User: The target is 6-carboxy-5,6,7,8-tetrahydropterin synthase from an Armatimonadota bacterium: MYEIAIEDTFDAAHCLRDYEGSCSNLHGHTYRVRAAFRFRSLADSGLAFDFKKAKDLLKSILDHLDHKYINELSEFSIQNPSAENIARHIFDRIKDQVEQVYSVSVWETPTSCATYFEED
The starting binder is a nanobody: QVQLVESGGGLVQPGGSLRLSCAASGSTDSIISIGWYRQAPGEQRESVASMPFGFLPKYADSVKGRFTISRDNAKNTVALQMNSLKPEDTAVYYCHAFAVLDRREYHYWGQGTQVTVSS

This is the structural model for those sequences.
């Protein structure tokens, strides 16, 4: 079993609706995102994965969120754009194209991370 | 910027086989995955098989073990080998490519090829 991961970032603003505390006010983050993929075998080239194509896919997904007020996006019109919900959204977008995605992790700060994953 | 040309559809008896082919041209370096969808009359278009470049293929449950998607060494051509065909496989089959170029997502479709399975 092989695992590979890629990372990227995006900058966005959000607030958490129906939440008491500072997170209910509009504020911004530089989000760090990590996508991990798992494979049972390698391609003939000796590689499990095309890093450039994976990075291009992740970047296109994050571009939809980048420099946005995430609460105004249709996918967050009802659910709060928490790190957890953002992680699942990104995971689902990757999963539509690459079955082998295992997890997506989202950092709102350097020390706090939410991860969405699906077991095989 | 990506053009898809399908071929290989037709009429076949139950239990028979067909091989569909899809040739991609244009900005093909931008393709993340290429594969096949199908649509029966009065039904929604559904994914049949896909081949993400650099990844293992993905199949709908209804075709696993009967259909095989493969890449042809003769360029950006993707084939669907359809074996043990059943009447419920009757549909228009579409080649589809998902691509990313300049951070934008693109979906390209061929015109479709009819597959008919009947006695």
């Amino acid at each position: 079993m092989y695992e590979i991961a890629i990372e990227d970032t995006f900058d966005a603003a959000h607030c958490l609706r129906d939440y008491e505390g500072s997170c209910s006010n509009l504020h911004g983050h530089t989000y760090r995102v990590r996508a991990a993929f798992r494979f049972r075998s390698l391609a003939d080239s000796g590689l499990a994965f095309d890093f450039k194509k994976a990075k291009d896919l992740l970047k296109s997904i994050l571009d939809h969120l980048d420099h946005k007020y995430i609460n105004e996006l249709s996918e967050f019109s009802i659910q709060n754009p928490s790190a957890e919900n953002i992680a699942r959204h990104i995971f689902d977008r990757i999963k539509d194209q690459v079955e082998q995605v295992y997890s997506v992790s989202v950092w709102e700060t350097p020390t706090s991370c939410a991860t969405y994953f699906e077991e095989d | 910027q990506v053009q898809l040309v399908e071929s290989g559809g037709g009429l076949v008896q139950p239990g028979g086989s067909l091989r569909l082919s899809c040739a991609a041209s244009g900005s093909t370096d931008s393709i993340i995955s290429i594969g096949w969808y199908r649509q029966a009359p009065g039904e929604q278009r559904e994914s049949v098989a896909s081949m993400p470049f650099g990844f293992l293929p993905k199949y709908a449950d209804s075709v696993k073990g009967r259909f095989t998607i493969s890449r042809d060494n003769a360029k950006n051509t993707v084939a669907l080998q359809m074996n043990s065909l059943k009447p419920e496989d009757t549909a228009v089959y579409y080649c589809h490519a998902f691509a990313v170029l300049d951070r934008r997502e693109y979906h390209y479709w061929g015109q479709g090829t009819q597959v008919t399975v009947s006695s």
Which site are we considering?

Advisor: A helical stretch from target Lys53 to Asp63, plus neighbouring residues within Phe37 to Asp50 and Gln97 to Gln100. The starting nanobody has no reliable pose. All structures and binding effects here are computed, and none is measured. Numbering runs sequentially along each chain, following no antibody scheme. Each step mutates the parent, meaning the best binder so far.

User: Does binding rise after Ile32Phe+Phe55Leu, in CDR1 and CDR2?

Advisor: Neither original residue has assignable contacts. No, predicted binding stays about flat, still without a settled pose, so the parent stays.

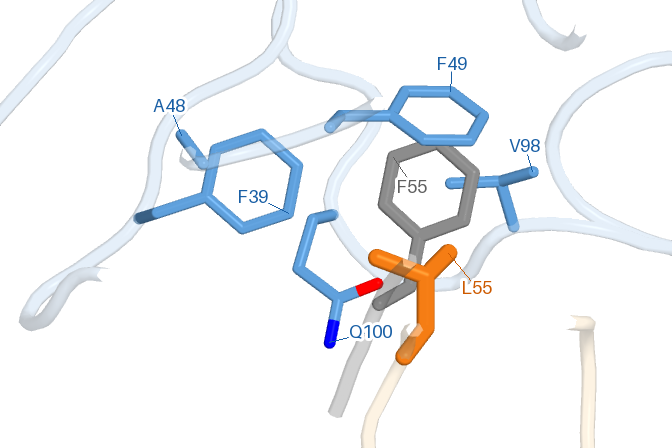
Phe55Leu near target Phe39 and Phe49, with the old side chain gray, the new one orange and target residues blue. Dashes in these pictures mark polar contacts in a single prediction; the text follows the consensus of the predictions, so the two can differ.

User: Would Phe55Ser+Arg104Lys+His107Asn, in CDR2 and CDR3, compromise the hold?

Advisor: Unlikely; the predicted hold tightens, making this the parent. A pose emerges with Ser55 hydrogen-bonding to the backbone of target Ala48. Neither new CDR3 residue makes steady contact, so the small polar serine may be responsible, though it is not tested alone.

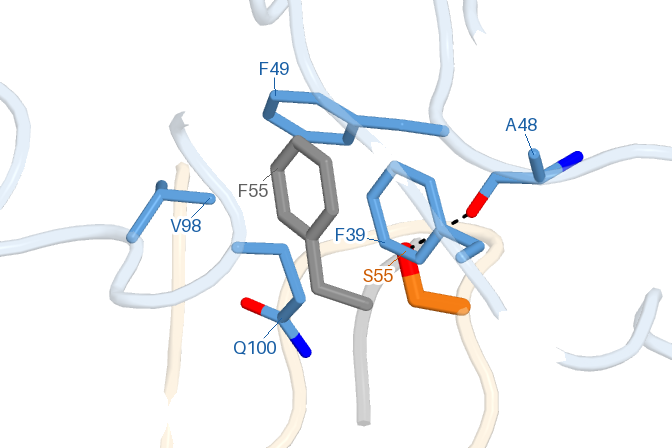
Phe55Ser beside target Ala48 and Phe49.

User: Verdict on Phe53Leu+Glu105Thr? In CDR2, Phe53 rests against target Asp50 and Lys53; in CDR3, Glu105 hydrogen-bonds to target Ser60.

Advisor: Predicted detrimental, with an uncertain pose. Either smaller side chain might fall short of its partners.

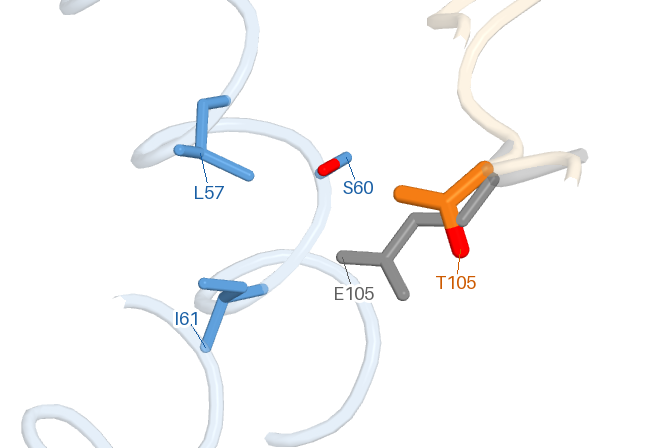
Glu105Thr overlaid near target Leu57 and Ser60.

User: Does binding rise after Ser50Asp+Arg103Phe+Glu105Asp? CDR2's Ser50 has no steady partner, CDR3's Arg103 forms a salt bridge with target Asp63, and Glu105 bonds to target Ser60.

Advisor: No, predicted binding falls sharply, and no reliable pose remains. Losing the salt bridge may contribute.

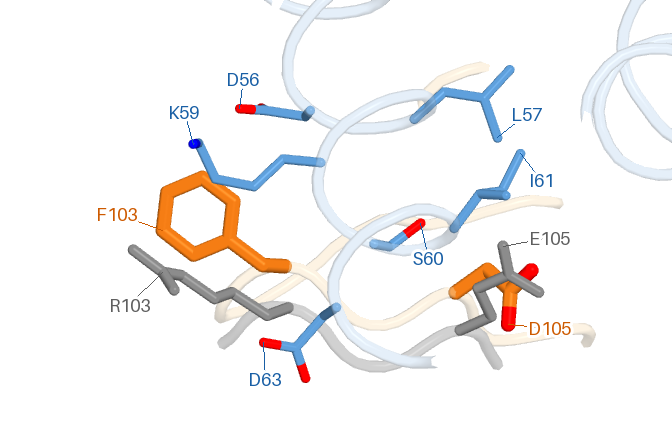
Glu105Asp+Arg103Phe overlaid near target Ser60 and Asp63.

User: Would Ile31Asp+Lys58Arg+Arg103Asn compromise the hold? The backbone of CDR1's Ile31 bonds to target Lys53, while CDR2's Lys58 pairs with target Glu99, and Arg103 with target Asp63.

Advisor: Yes, the modelled hold weakens and placement becomes uncertain. Asparagine cannot keep the charge pairing, although any of the three could be responsible.

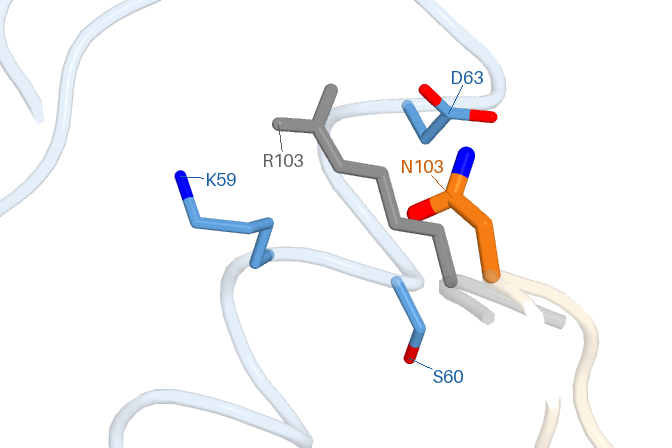
Arg103Asn overlaid near target Lys59 and Asp63.

User: Verdict on Glu105Gln+Asn107Leu? Glu105 bonds to target Ser60, and Asn107 has no steady partner.

Advisor: Predicted beneficial, and both mutations carry forward. Gln105 keeps the hydrogen bond, which evidently needs no charge, and Leu107 grazes target Gln97. These similar contacts do not explain the gain.

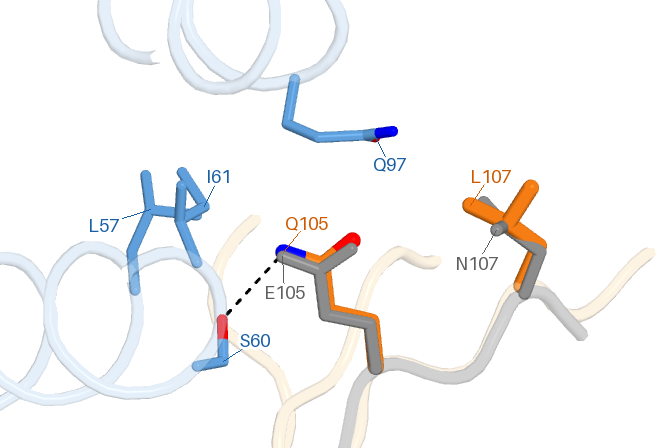
Glu105Gln+Asn107Leu beside target Ser60 and Gln97.

User: Does binding rise after Lys58Arg+Arg103Gln+Leu107Arg? The first two positions form salt bridges with target Glu99 and Asp63; the third brushes target Gln97.

Advisor: No, computed binding drops steeply, leaving no dependable pose. Disturbed salt bridges are one possible cause.

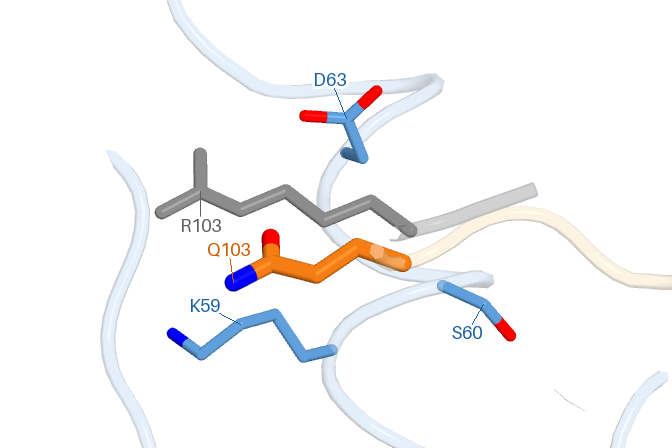
Arg103Gln overlaid near target Lys59 and Asp63.

User: Would Asp29Ser+Gly54Tyr compromise the hold? CDR1's Asp29 bonds through its backbone to target Lys53, and CDR2's Gly54 skims the target loop from Ala43 to Phe49.

Advisor: Yes, severely, according to the prediction, and the pose is unresolved. A rigid ring may fit poorly there, but the two effects cannot be separated.

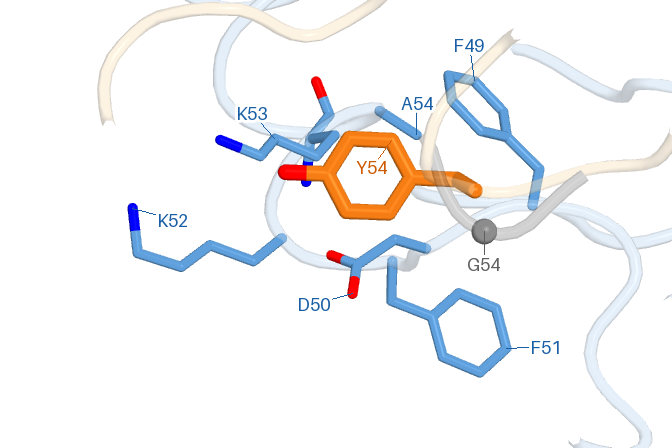
Gly54Tyr overlaid near target Phe49, Asp50 and Lys53.

User: Verdict on Ser33Tyr+Arg103Gln? CDR1's Ser33 lightly touches target Gln97, and Arg103 pairs with target Asp63.

Advisor: Predicted strongly detrimental, without a clear pose. Crowding by tyrosine or the missing charge pair could account for it.

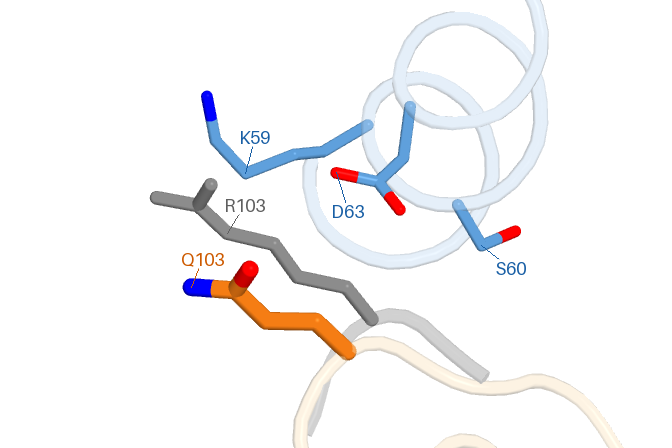
Arg103Gln overlaid near target Ser60 and Asp63.

User: Does binding rise after Gly54Arg alone? The glycine only skims the target loop around Ala48.

Advisor: Yes, predicted binding rises, giving a new parent. In a shifted pose, Arg54 hydrogen-bonds to the backbones of target Ser41, Leu42 and Ala48, while binder Phe53 gains packing against target Phe39 and Phe49. A long, flexible side chain with several hydrogen-bond donors probably suits this loop's backbone. Bulk alone is thus no obstacle at position 54.

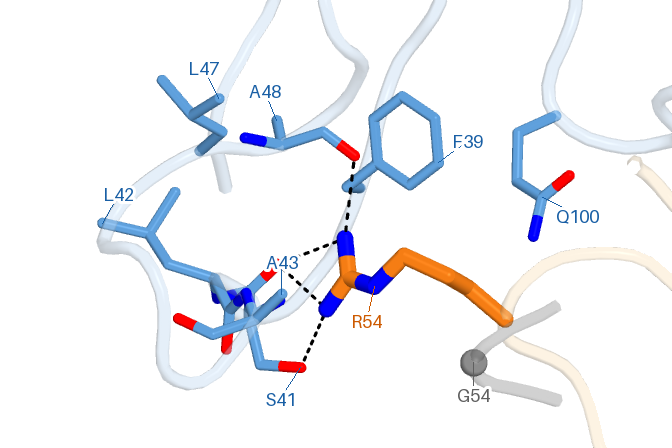
Gly54Arg overlaid near target Ser41, Leu42 and Ala48.

User: Would Pro52Ile+Arg54Asp+Arg103Ser compromise the hold? CDR2's Pro52 has no steady contact, Arg54 makes those loop bonds, and Arg103 now touches target Asp56 and Lys59.

Advisor: Unlikely; the modelled hold tightens, and this becomes the parent. The pose shifts again: Ile52 meets target Val98, Asp54 forms a salt bridge with target Lys53 despite the nearby negative Asp50, and Ser103 hydrogen-bonds to target Asp63. Binder Phe53 also reaches target Phe37. Added hydrophobic packing and new polar partners plausibly outweigh the lost bonds, though no single mutation can take the credit.

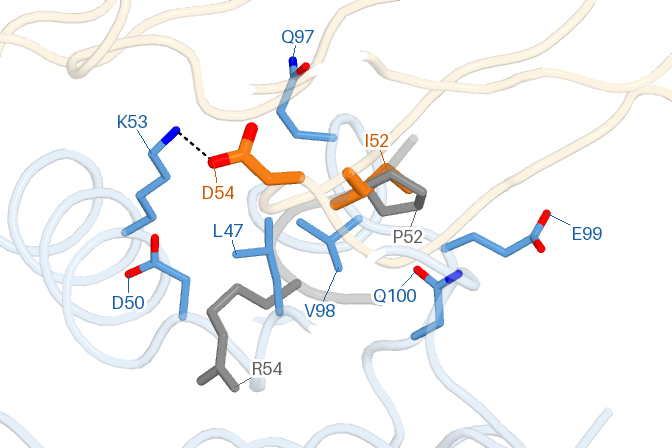
Arg54Asp+Pro52Ile overlaid near target Asp50, Lys53 and Val98.

User: Verdict on Ile32Trp+Phe53Tyr+Phe98Ser? Ile32 touches target Lys53 and Leu57, and CDR3's Phe98 touches target Leu57 and Gln97. Phe53 nestles among target Phe37, Phe49, Lys53, Ala54, Leu57 and Val98.

Advisor: Predicted highly detrimental, with no trustworthy pose. Extra bulk, a buried hydroxyl or a lost ring could each spoil the packing around target Leu57.

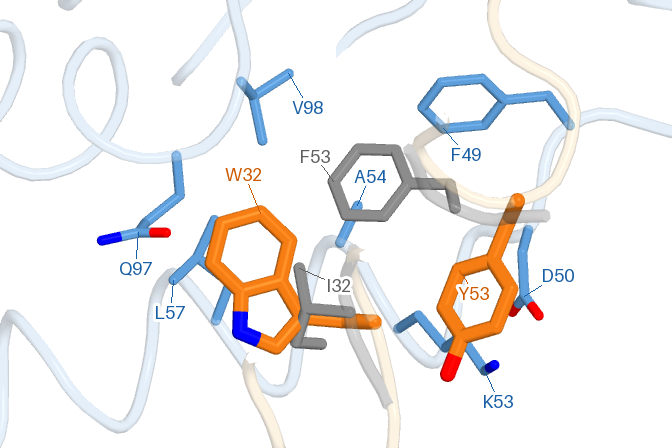
Ile32Trp+Phe53Tyr overlaid near target Phe49, Lys53 and Leu57.

User: Does binding rise after Leu56Ile? This CDR2 leucine lies against target Phe39, Leu42, Phe49 and Gln100.

Advisor: No, predicted binding falls sharply. Ile56 merely grazes target Ser41, and in the shifted pose binder Phe53 loses target Phe37 and Ala54. The two side chains are equal in size, so branching nearer the backbone probably spoils the fit.

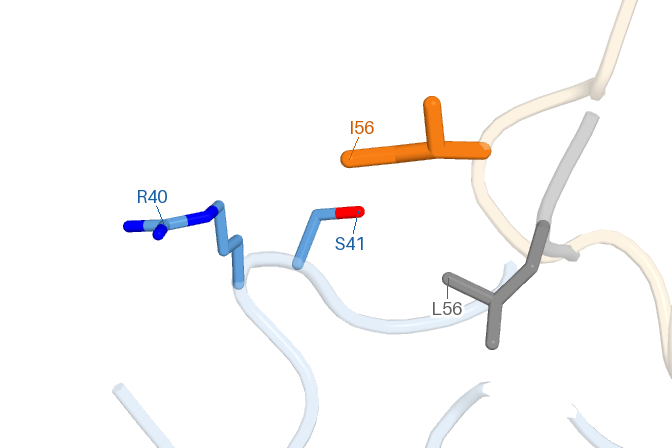
Leu56Ile overlaid near target Arg40 and Ser41.

User: Would Ile52Ser+Phe53Val+Phe98Asn compromise the hold? Ile52 touches target Val98, Phe53 fills the adjoining pocket, and Phe98 covers target Leu57.

Advisor: Yes, the expected hold is far weaker and the pose undefined. All three mutations remove nonpolar surface, the likely cause.

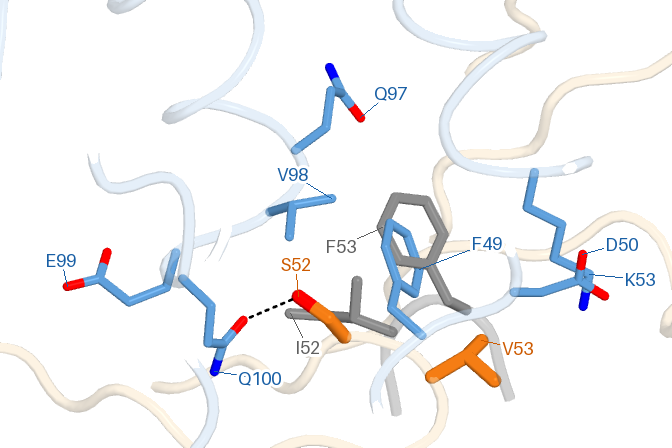
Phe53Val+Ile52Ser near target Phe49 and Val98.

User: Verdict on Phe53Leu alone? The ring sits in the pocket lined by target Phe37, Phe49 and Leu57.

Advisor: Predicted strongly detrimental. Leu53 only brushes target Lys53, the pose moves, and binder Asp54 loses its salt bridge. Hydrophobicity alone seems insufficient; the pocket probably needs phenylalanine's reach and flat shape.

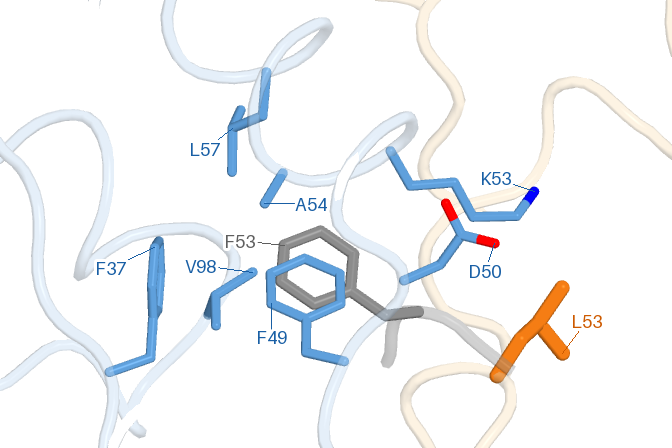
Phe53Leu with target Phe37, Phe49 and Leu57.

User: Does binding rise after Ile32Tyr+Phe53Ser+Phe98Asn? All three parent residues contact target Leu57, among others.

Advisor: No, computed binding falls a long way, with no credible pose. Replacing both phenylalanines with small polar residues probably strips away central packing.

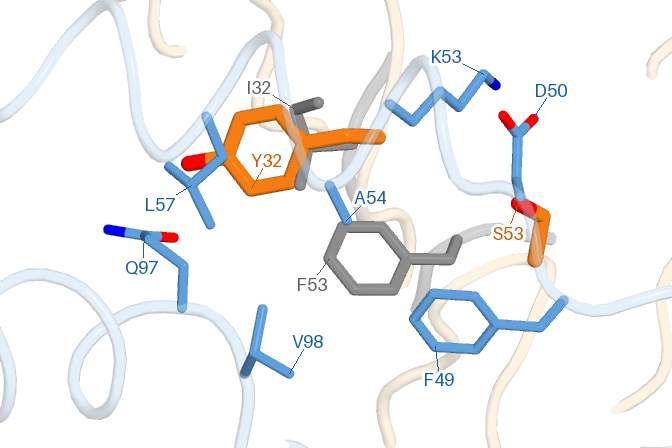
Phe53Ser+Ile32Tyr overlaid near target Phe49, Lys53 and Leu57.

User: Would Ile52Thr+Pro57Leu+Ser103Arg compromise the hold? Ile52 meets target Val98, CDR2's Pro57 bonds through its backbone to target Gln100, and Ser103 bonds to target Asp63.

Advisor: Yes, the predicted hold weakens greatly. Arg103 regains its salt bridge with target Asp63, but Thr52 moves to target Phe49, Leu57 scarcely reaches target Gln100, and binder Phe53 loses target Phe37. One charge pair apparently cannot offset disturbed packing.

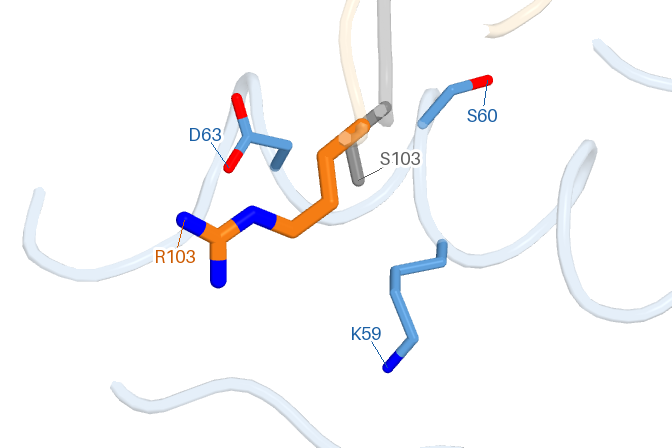
Ser103Arg beside target Lys59 and Asp63.

User: Verdict on Ser55Lys+Val100Thr+Ser103Phe? Ser55 touches target Leu42 and shares a backbone hydrogen bond with target Ala43. CDR3's Val100 rests on target Asp56, Leu57 and Ser60, and Ser103 bonds to target Asp63.

Advisor: Predicted very detrimental, with placement uncertain. Phenylalanine lacks serine's hydroxyl, threonine adds polarity to a packed position, and lysine may crowd the loop.

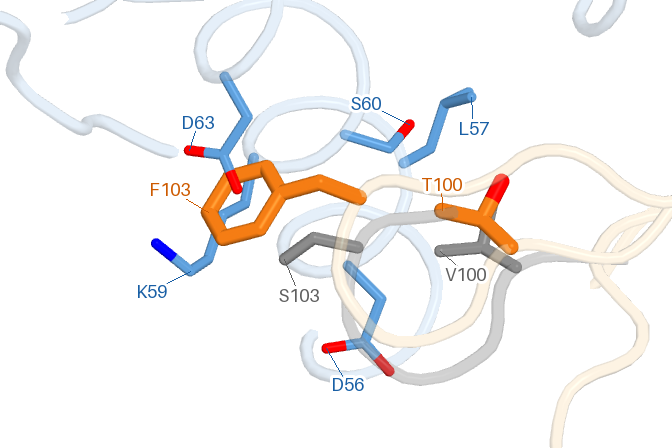
Ser103Phe+Val100Thr overlaid near target Leu57, Ser60 and Asp63.

User: Does binding rise after Phe53Leu+Ser55Thr+Gln105Tyr? Phe53 occupies the pocket, Ser55 adjoins target Leu42 and Ala43, and Gln105 bonds to target Ser60.

Advisor: No, modelled binding drops steeply and no firm pose remains. Phe53Leu is damaging by itself and may be explanation enough.

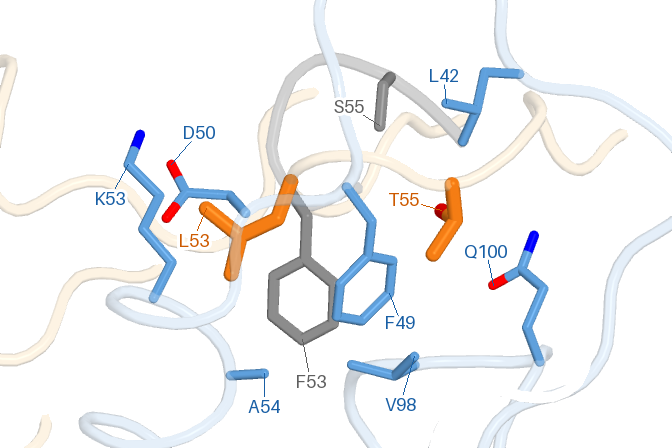
Phe53Leu+Ser55Thr overlaid near target Leu42, Phe49 and Lys53.

User: Which design comes out best overall?

Advisor: The one carrying Pro52Ile+Gly54Asp+Phe55Ser+Arg103Ser+Arg104Lys+Glu105Gln+His107Leu. It has a confidently modelled interface and is predicted to bind far better than the start: QVQLVESGGGLVQPGGSLRLSCAASGSTDSIISIGWYRQAPGEQRESVASMIFDSLPKYADSVKGRFTISRDNAKNTVALQMNSLKPEDTAVYYCHAFAVLDSKQYLYWGQGTQVTVSS

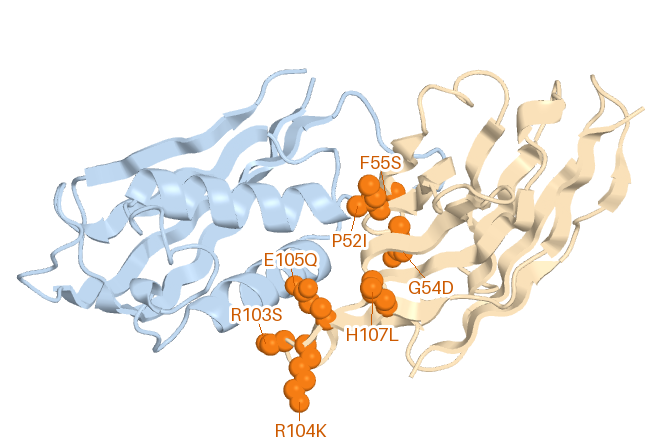
The whole complex, with the target pale blue, the binder pale orange and side chains that differ from the start as orange spheres.

User: What does this target want from a binder?

Advisor: The predictions favor closely fitted hydrophobic side chains in CDR2. The clearest cases are binder Phe53, among target Phe37, Phe49, Leu57 and Val98, and binder Leu56, against target Phe39, Leu42 and Phe49. Binder Ile32, Ile52, Phe98 and Val100 extend that packing, although they are only tested in combinations.

Around this core, the favored design has polar partners: Asp54 for target Lys53, a small Ser55 beside target Ala43, Ser103 for target Asp63 and Gln105 for target Ser60. These preferences can depend on the pose, since arginine also helps at position 54 in another arrangement.

The predictions argue against shrinking binder Phe53, changing the branching of binder Leu56, or making several packed positions polar. Even a conservative swap in the core can cost much of the predicted binding.